# How a helical minibinder meets a Lentisphaerota DNA-deoxyinosine glycosylase

The starting design is an 89-residue minibinder that lays its first helix across a loop-rich face of DNA-deoxyinosine glycosylase from Lentisphaerota, with helices 2 and 3 adding flanking contacts. Nothing here has been assayed: the structures and all effects on binding are computed.

Target sequence, possibly one domain of the protein: MVLVTHAFQPVYDADSRILILGTMPSPQSVKHGFYYSHPQNRFWPLLSALFHEPLPQTPEEKTALVLKHHLALWDVLAQCEINGAADASIRKPVPNDFTRVLHDTRIERIYTTGKAAHTLFQKHIASVIGRNAIYLPSTSPANQALYPWEKLLAAWQALLA

Starting binder: DLQWLFDDAGHQLFLIRIILSGFEEYRDTPQYKKLYRMFQDIAAYYEEVKAGGRPTAAQIRRLYRQIADWMRAYDPFEADVARARAAAQ

Backbone model:
Amino acid sequence: MVLVTHAFQPVYDADSRILILGTMPSPQSVKHGFYYSHPQNRFWPLLSALFHEPLPQTPEEKTALVLKHHLALWDVLAQCEINGAADASIRKPVPNDFTRVLHDTRIERIYTTGKAAHTLFQKHIASVIGRNAIYLPSTSPANQALYPWEKLLAAWQALLA
Amino acid sequence: DLQWLFDDAGHQLFLIRIILSGFEEYRDTPQYKKLYRMFQDIAAYYEEVKAGGRPTAAQIRRLYRQIADWMRAYDPFEADVARARAAAQ
């Protein structure tokens, strides 16, 4: 039995209008100290392209880009337990509590990036807060075959709507 | 760096577990069983690579191909479930 715990604080301010949720940071993002910081993750290049910003390098620059464009970043899952390598079950999922973020912001749209985040949000969170999330394809390098850059960029245009 | 790509593949298996847990009521359907078997094959290969030490580029490419194949198989299953849920309302 392995306990998995979320490593980062949410990124938002009072003017955030769009919340972007993954599932939980990857080990490489934790190692590099910020959301989506795996060197081959396309999240930051994608936001740079969508908002016409220089590619941010540091956590401070990434935070500034997010807040400048009235976004918020977090993830769906606070912790869970994993049983055995061949067992697909996830035990004791603990979603993050969105009460404070939703109270302290003007979030009008919620996006989940990736199928896991979307599945968890719709199953455990949507009915509790009375709001649905809109699906966006994952920016992970593992999704490049299904979503090459142009297709990924086209799908993420929804963020600008 | 091959090690961080391998670590990312492990994270994708974690995410696939989460996806499958969201559809357990469909566990007896042929489509779910296929997705579950595909997951088990990827997980077994991941553990084989992990036990063998440093991952090679070929092993990484196979893991990423298998993960992409899983995701490709998942899409029509999700669409079928969404239609079934809408029809039941």

Each variant is compared with the parent sequence, meaning the best design so far. Replacements are always in the binder and come in groups, so their individual effects can only be inferred.

## Helix 1 and its flanks

The first variant is p.Trp4Arg + p.Leu15Val + p.Phe23Tyr + p.Tyr64Pro. Trp4 rests on target Gln28, His32 and Pro39, Leu15 on target Thr23 and Ala116, and Tyr64 on target Pro141 and Ala142, while Phe23 grazes target Thr119. What this does to predicted binding, relative to the parent sequence, is reduce it sharply. No reliable bound arrangement emerges; proline may disrupt helix 3.

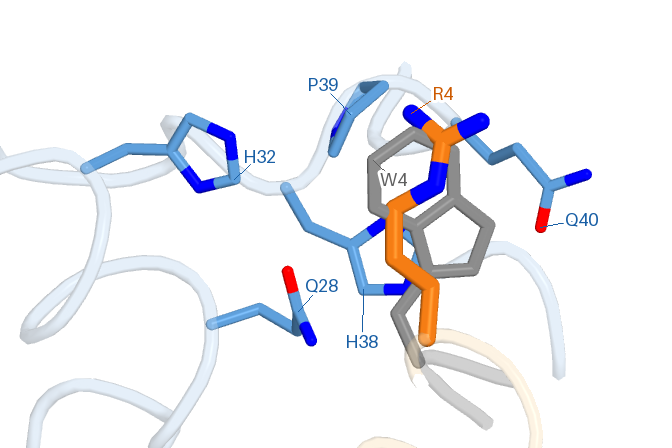
The p.Trp4Arg site beside target Gln28, His32 and Pro39, with the old side chain gray, the new one orange and target residues blue. Only one of the repeated predictions is pictured each time, with dashes for its possible hydrogen bonds; only those that persist from model to model count as bonds in the text.

Next comes p.Arg17Lys + p.Leu20Glu + p.Phe39Tyr. Arg17 hydrogen-bonds to the target backbone at Gly84 and Ala85, while Phe39 and, marginally, Leu20 touch target Ala88. According to the prediction, this variant binds worse than the parent sequence. Tyr39 bonds to the target's Ala86 backbone, but Lys17 loses arginine's bonds and Glu20 has no lasting partner, perhaps loosening the hold on this loop.

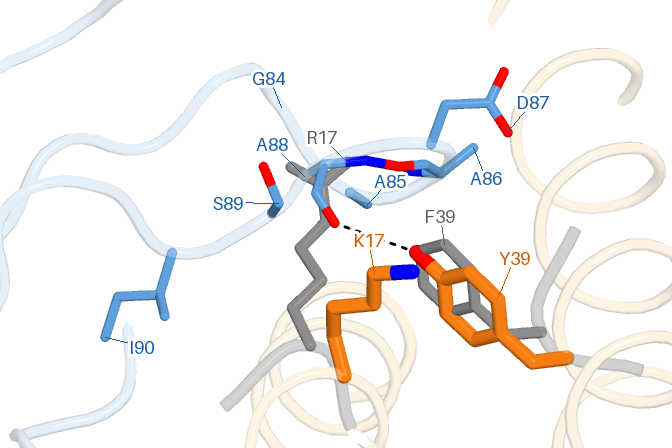
Replacements p.Arg17Lys + p.Phe39Tyr along target Gly84 to Ile90.

In p.Asp7Tyr + p.Leu15Lys + p.Tyr36Leu + p.Arg72Gly, the outgoing residues meet target Gln28, Thr23/Ala116, Ala88 and Leu146, respectively. The modelled verdict on the target: probable impairment. Lys15 keeps only target Ala116, and the other contacts fade. Losing the hydrogen bonds from binder Asp7 and Tyr36 plausibly contributes.

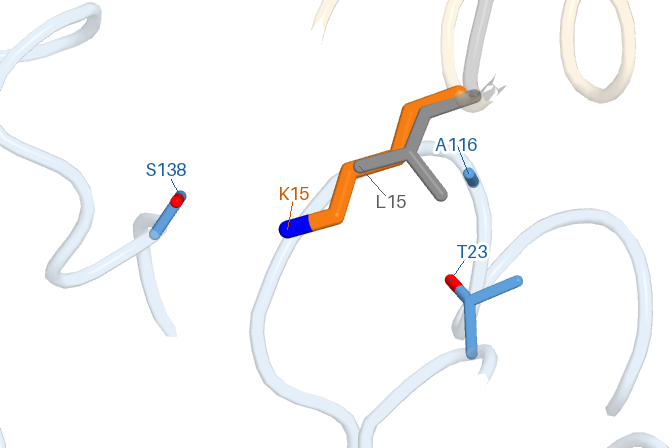
The p.Leu15Lys site with target Thr23, Ala116 and Ser138.

Now take p.Phe14Met + p.Ile19Thr + p.Glu78Tyr. Phe14 sits among target Met24, Cys80, Ile82 and Ile90, Ile19 meets target Lys115 and Ala116, and Glu78 forms a salt bridge with that lysine. Where these replacements are made, predicted affinity slips. Met14 retains only target Ile82, Thr19 hardly reaches its neighbors and the salt bridge goes, suggesting a combined cost in packing and charge pairing.

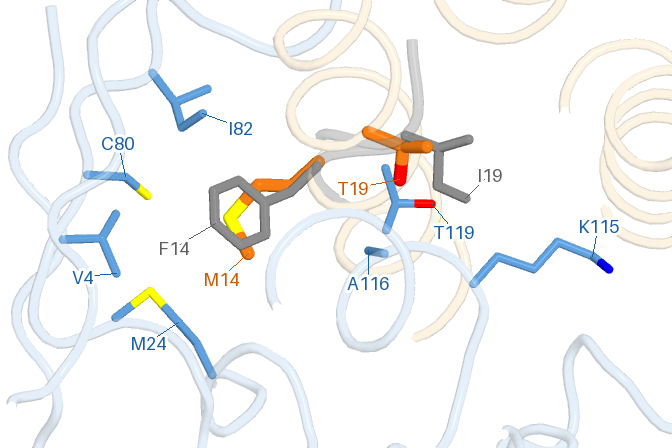
Replacements p.Phe14Met + p.Ile19Thr near target Met24, Ile82 and Lys115.

With p.Arg17Trp + p.Leu20Trp + p.Tyr64Asn, the first two sites face the target's Ala88 loop, and Tyr64 covers target Pro141 and Ala142. What the variant does to computed binding is reduce it greatly. Trp17 touches only target Ala88, Asn64 only target Ala142, and Trp20 nothing consistently. Binder Trp4 also shifts, so the poor fit may extend along the helix.

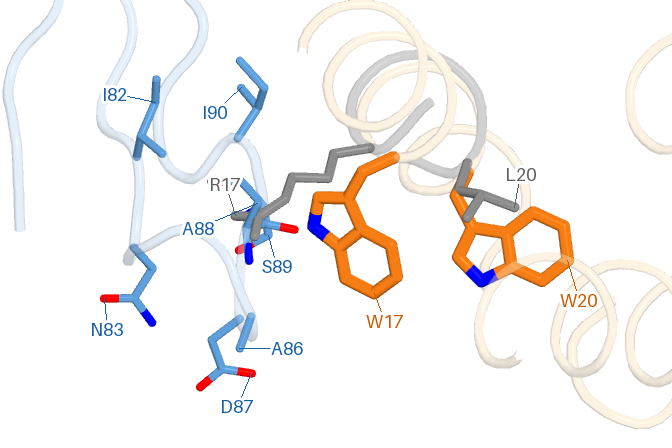
Replacements p.Arg17Trp + p.Leu20Trp beside target Ala86 to Ile90.

In p.Asp7Pro + p.Phe14Leu + p.Glu47Asp + p.Glu78Gln, the original residues contact the target's Gln28, nonpolar Met24 patch, Ala85 and Lys115, respectively. According to the prediction, binding is far worse than for the parent sequence. Leu14 keeps only target Ile82, and the other three largely disengage. Proline, lacking a backbone amide hydrogen, may also distort helix 1.

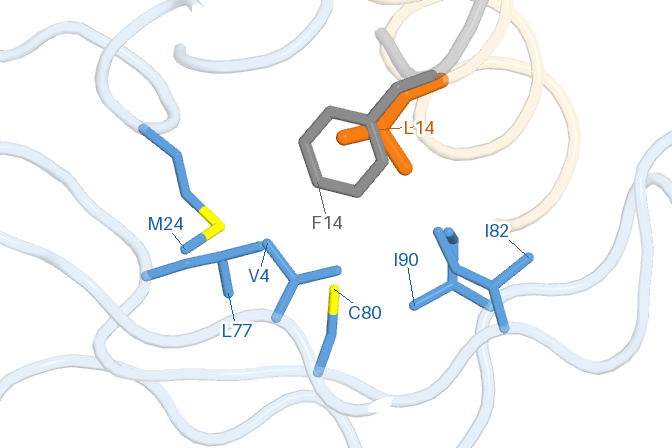
The p.Phe14Leu site among target Met24, Cys80, Ile82 and Ile90.

## Around target Ser140 to Leu146

Consider p.Leu5Ile + p.Ala68Ile + p.Arg72Ala. Leu5 meets target Gln40, Ala68 skims target Ala145 and Leu146, and Arg72 lies against that leucine. The computed verdict: probable impairment. Ile68 now packs against both its target neighbors, but Ile5 and Ala72 detach, and binder Asp8 loses its bond to target Ser140. The added packing apparently cannot compensate.

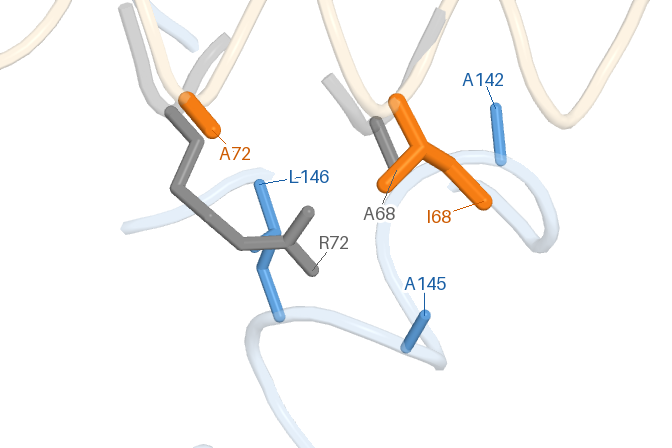
Replacements p.Ala68Ile + p.Arg72Ala beside target Ala145 and Leu146.

For p.Trp4His + p.Arg17Glu + p.Tyr64Phe + p.Ala68Lys, the old contacts include target Pro39, Gly84, Pro141 and, faintly, Leu146, respectively. Where these changes are made, modelled affinity plunges. There is no dependable complex to inspect, though Glu17 cannot donate hydrogen bonds to backbone carbonyls as arginine can.

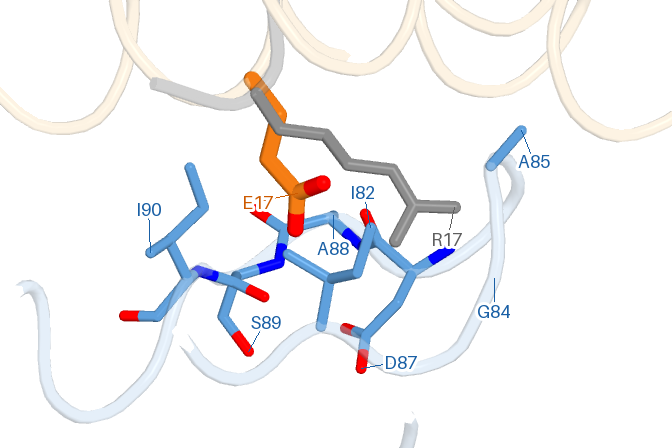
The p.Arg17Glu site with target Gly84, Ala85 and Asp87.

Then comes p.Gln12Ile + p.Phe14Met + p.Phe39Trp. Gln12 hydrogen-bonds to target Ser140, Phe14 covers the nonpolar patch, and Phe39 meets target Ala88. What this does to expected binding is reduce it severely. The binder's placement becomes uncertain; one suspect is isoleucine's inability to replace glutamine's hydrogen bond.

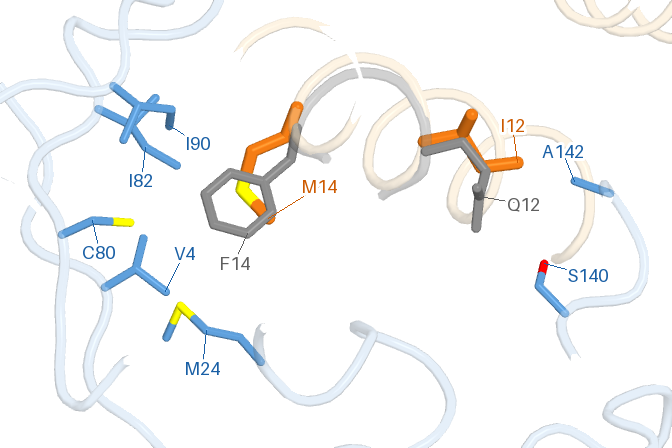
Replacements p.Gln12Ile + p.Phe14Met near target Ser140, Met24 and Ile82.

In p.Asp8Glu + p.Phe14Met + p.Glu78Leu, Asp8 starts out bonded to target Ser140 and touching target His38 and Pro141. Phe14 covers its patch and Glu78 pairs with target Lys115. According to the prediction, this variant binds better, and it becomes the parent sequence. Glu8 keeps target Ser140 and Pro141, Met14 holds only target Ile82, and Leu78 disengages. Elsewhere, contacts form with target Ile90, Thr119 and Leu146. Glutamate's extra reach may let the binder settle differently, though no variant isolates it.

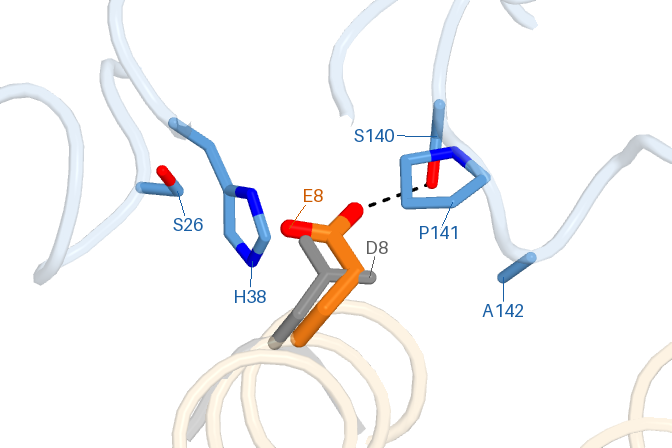
The p.Asp8Glu site with target His38, Ser140 and Pro141.

## The target loop from Gly84 to Ile90

Next is p.Arg17Asn + p.Ser21Ile + p.Tyr36Met + p.Met71Asn. Arg17 now bonds to the target backbone at Gly84 and Asp87; the others touch target Ile90, Ala88 and Lys115, respectively. The predicted verdict: a probable wash, so the parent sequence stays. Asn17 bonds to the target's Ala88 backbone, Ile21 adds target Ser89, and Asn71 bonds to target Lys115. These may offset Met36's disengagement and the loss of binder Asp75's salt bridge.

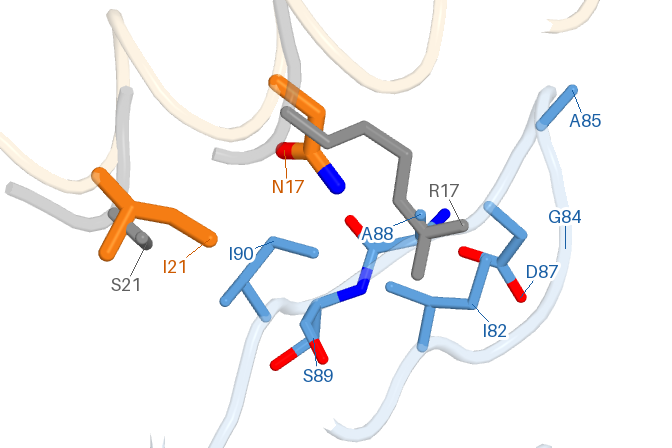
Replacements p.Arg17Asn + p.Ser21Ile beside target Ala88, Ser89 and Ile90.

The variant p.Arg17Thr + p.Ser21Phe + p.Glu47Val changes the same loop-binding arginine, along with residues touching target Ile90 and Ala85. Here predicted affinity is preserved, and the parent sequence again stays. Thr17 bonds to the target's Ile90 backbone, Phe21 reaches target Pro93, and Val47 grazes target Ala86. The loop seems to accept more than one grip.

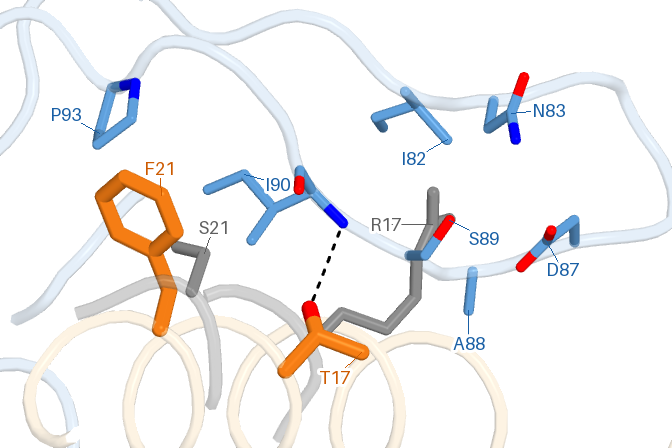
Replacements p.Arg17Thr + p.Ser21Phe near target Ser89, Ile90 and Pro93.

## Along the contact face of helix 1

Take p.Trp4Ser + p.His11Val + p.Ala43Phe. Trp4 covers target Gln28, His32 and Pro39, His11 bonds to the target's Met24 backbone, and Ala43 skims target Ala85 and Ala86. What this does to modelled binding is reduce it substantially. Phe43 gains packing against target Ala86 and Asp87, but Ser4 covers less surface and Val11 only brushes target Pro27. The helix 1 losses probably dominate.

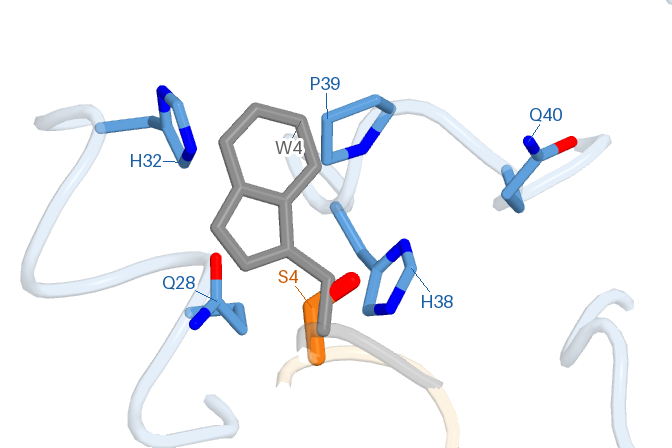
The p.Trp4Ser site with target Gln28, His32 and Pro39.

In p.His11Arg + p.Arg17Lys + p.Ile19Leu, the first two outgoing residues bond to target backbone, while Ile19 touches target Lys115 and Ala116. According to the prediction, this binds worse than the parent sequence. Leu19 adds target Thr119, but Arg11 merely rests on target Ser26 and Lys17 scarcely reaches the loop. Positive charge alone seems insufficient at binder position 17.

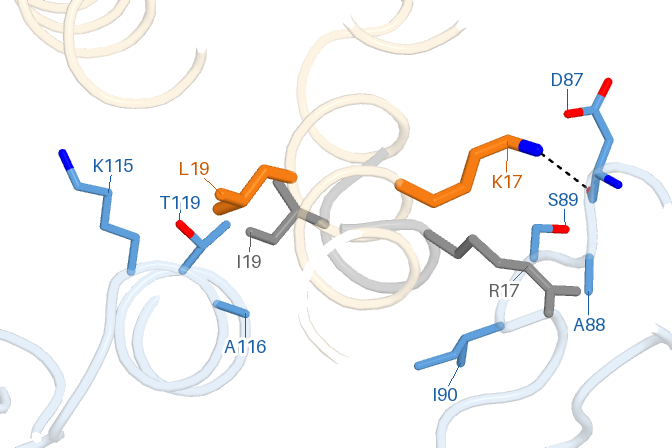
Replacements p.Arg17Lys + p.Ile19Leu near target Ala88, Lys115 and Thr119.

With p.Glu8Gln + p.Gln12Tyr + p.Phe39Met, both hydrogen-bond partners of target Ser140 change, as does a residue touching target Ala88. The computed verdict: probable severe impairment. No trustworthy pose is available to explain it, though tyrosine might crowd the serine's loop.

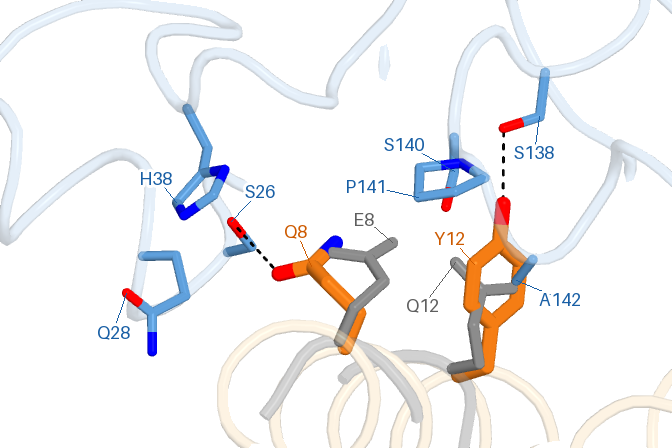
Replacements p.Glu8Gln + p.Gln12Tyr around target Ser140, Pro141 and Ala142.

Now consider p.Trp4Leu + p.Leu15Glu + p.Ser21His. Trp4 lies on target Gln28, His32 and Pro39, Leu15 on target Thr23 and Ala116, and Ser21 on target Ile90. Where these replacements are made, predicted affinity climbs, and all three carry forward. Leu4 gives up only target His32, Glu15 hydrogen-bonds to target Thr23, and His21 bonds to the target's Ile90 backbone. Adding polar bonds while keeping most packing may explain the gain, even though binder His11 loses its own bond.

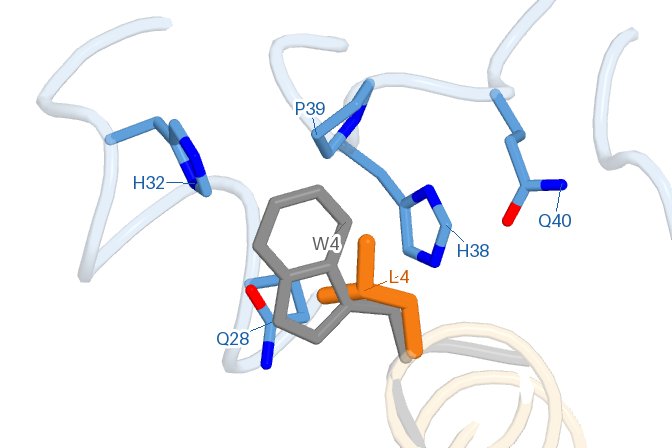
The p.Trp4Leu site with target Gln28, His38 and Pro39.

In p.Phe6Leu + p.Met14Phe + p.Tyr74Phe + p.Leu78Glu, Met14 initially touches target Ile82 and Tyr74 target Lys115; the other two lack lasting partners. What this does to predicted binding is improve it, making this the parent sequence. Restored Phe14 regains target Met24 and Cys80, while restored Glu78 pairs with target Lys115 as binder Asp75 lets go. Phe74 keeps its contact and Leu6 makes none. Fuller coverage of the nonpolar patch is a plausible contributor.

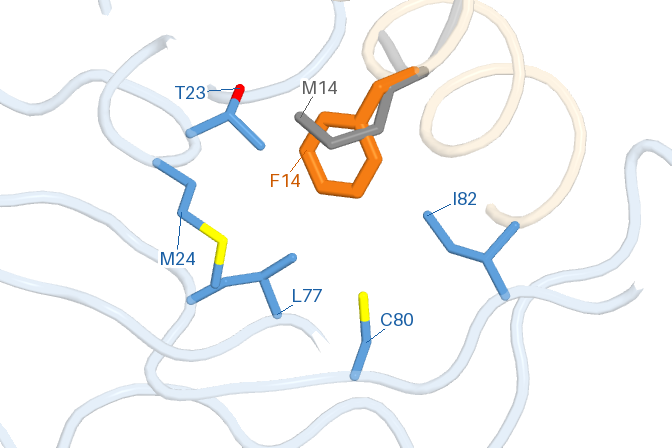
The p.Met14Phe site among target Met24, Cys80 and Ile82.

For p.Leu4His + p.Phe14Tyr + p.Arg17His + p.Ala43Trp, the old contacts are the target's Gln28/Pro39, nonpolar patch, Gly84 loop and, faintly, Ala85, respectively. According to the prediction, this binds worse than the parent sequence. His17 bonds to the target's Ala88 backbone and Trp43 meets target Ala85, but His4 loses target Pro39 and Tyr14 leaves target Met24 and Cys80. That patch may accommodate a hydroxyl poorly.

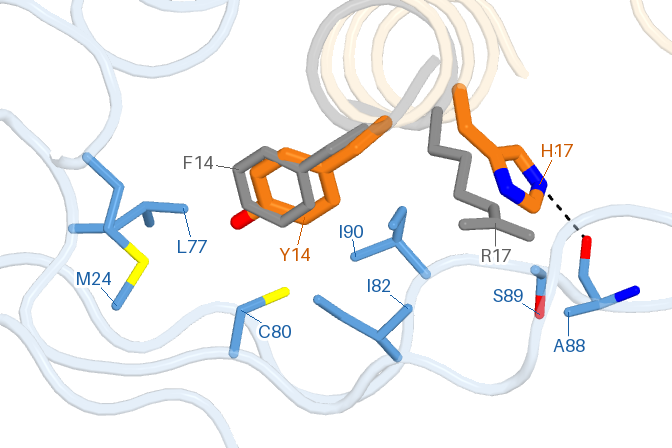
Replacements p.Phe14Tyr + p.Arg17His near target Met24, Ile82 and Ala88.

## The whole interface

The best design is the parent sequence that emerges from p.Phe6Leu + p.Met14Phe + p.Tyr74Phe + p.Leu78Glu. Its net change from the start is p.Trp4Leu + p.Phe6Leu + p.Asp8Glu + p.Leu15Glu + p.Ser21His + p.Tyr74Phe. It is predicted to bind far better than the starting design, with a confidently modelled interface.

Final binder: DLQLLLDEAGHQLFEIRIILHGFEEYRDTPQYKKLYRMFQDIAAYYEEVKAGGRPTAAQIRRLYRQIADWMRAFDPFEADVARARAAAQ

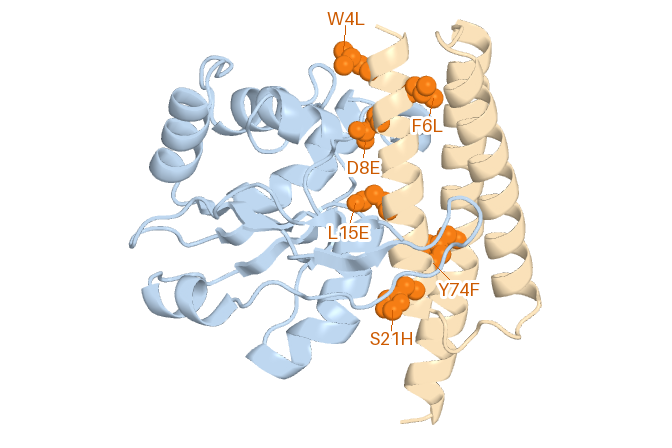
The final complex, with the target pale blue, the binder pale orange and side chains differing from the start as orange spheres.

The predictions favor an interface carried by binder helix 1. Its polar side chains supply hydrogen bonds: Glu8 and Gln12 to target Ser140, Asp7 to target Gln28, Glu15 to target Thr23, and His11 to the target's Met24 backbone. Binder Leu4, Phe14, Ile18 and Ile19 supply nonpolar packing, with phenylalanine covering the target's Met24/Cys80/Ile82 patch more fully than methionine, leucine or tyrosine.

Binder position 17 favors a donor that reaches the loop backbone. Arginine does so, and asparagine or threonine is tolerated in variants that also enlarge position 21, where the final histidine rests on target Ile90. On the flanks, the favored design keeps binder Tyr36 and Phe39 against target Ala88, Tyr64 against target Pro141, and an acidic partner for target Lys115.

The predictions argue against helical prolines, bulky or nonpolar replacements at binder positions 11 and 12, and lysine, glutamate, tryptophan or histidine at 17, although each warning rests on variants carrying several replacements at once.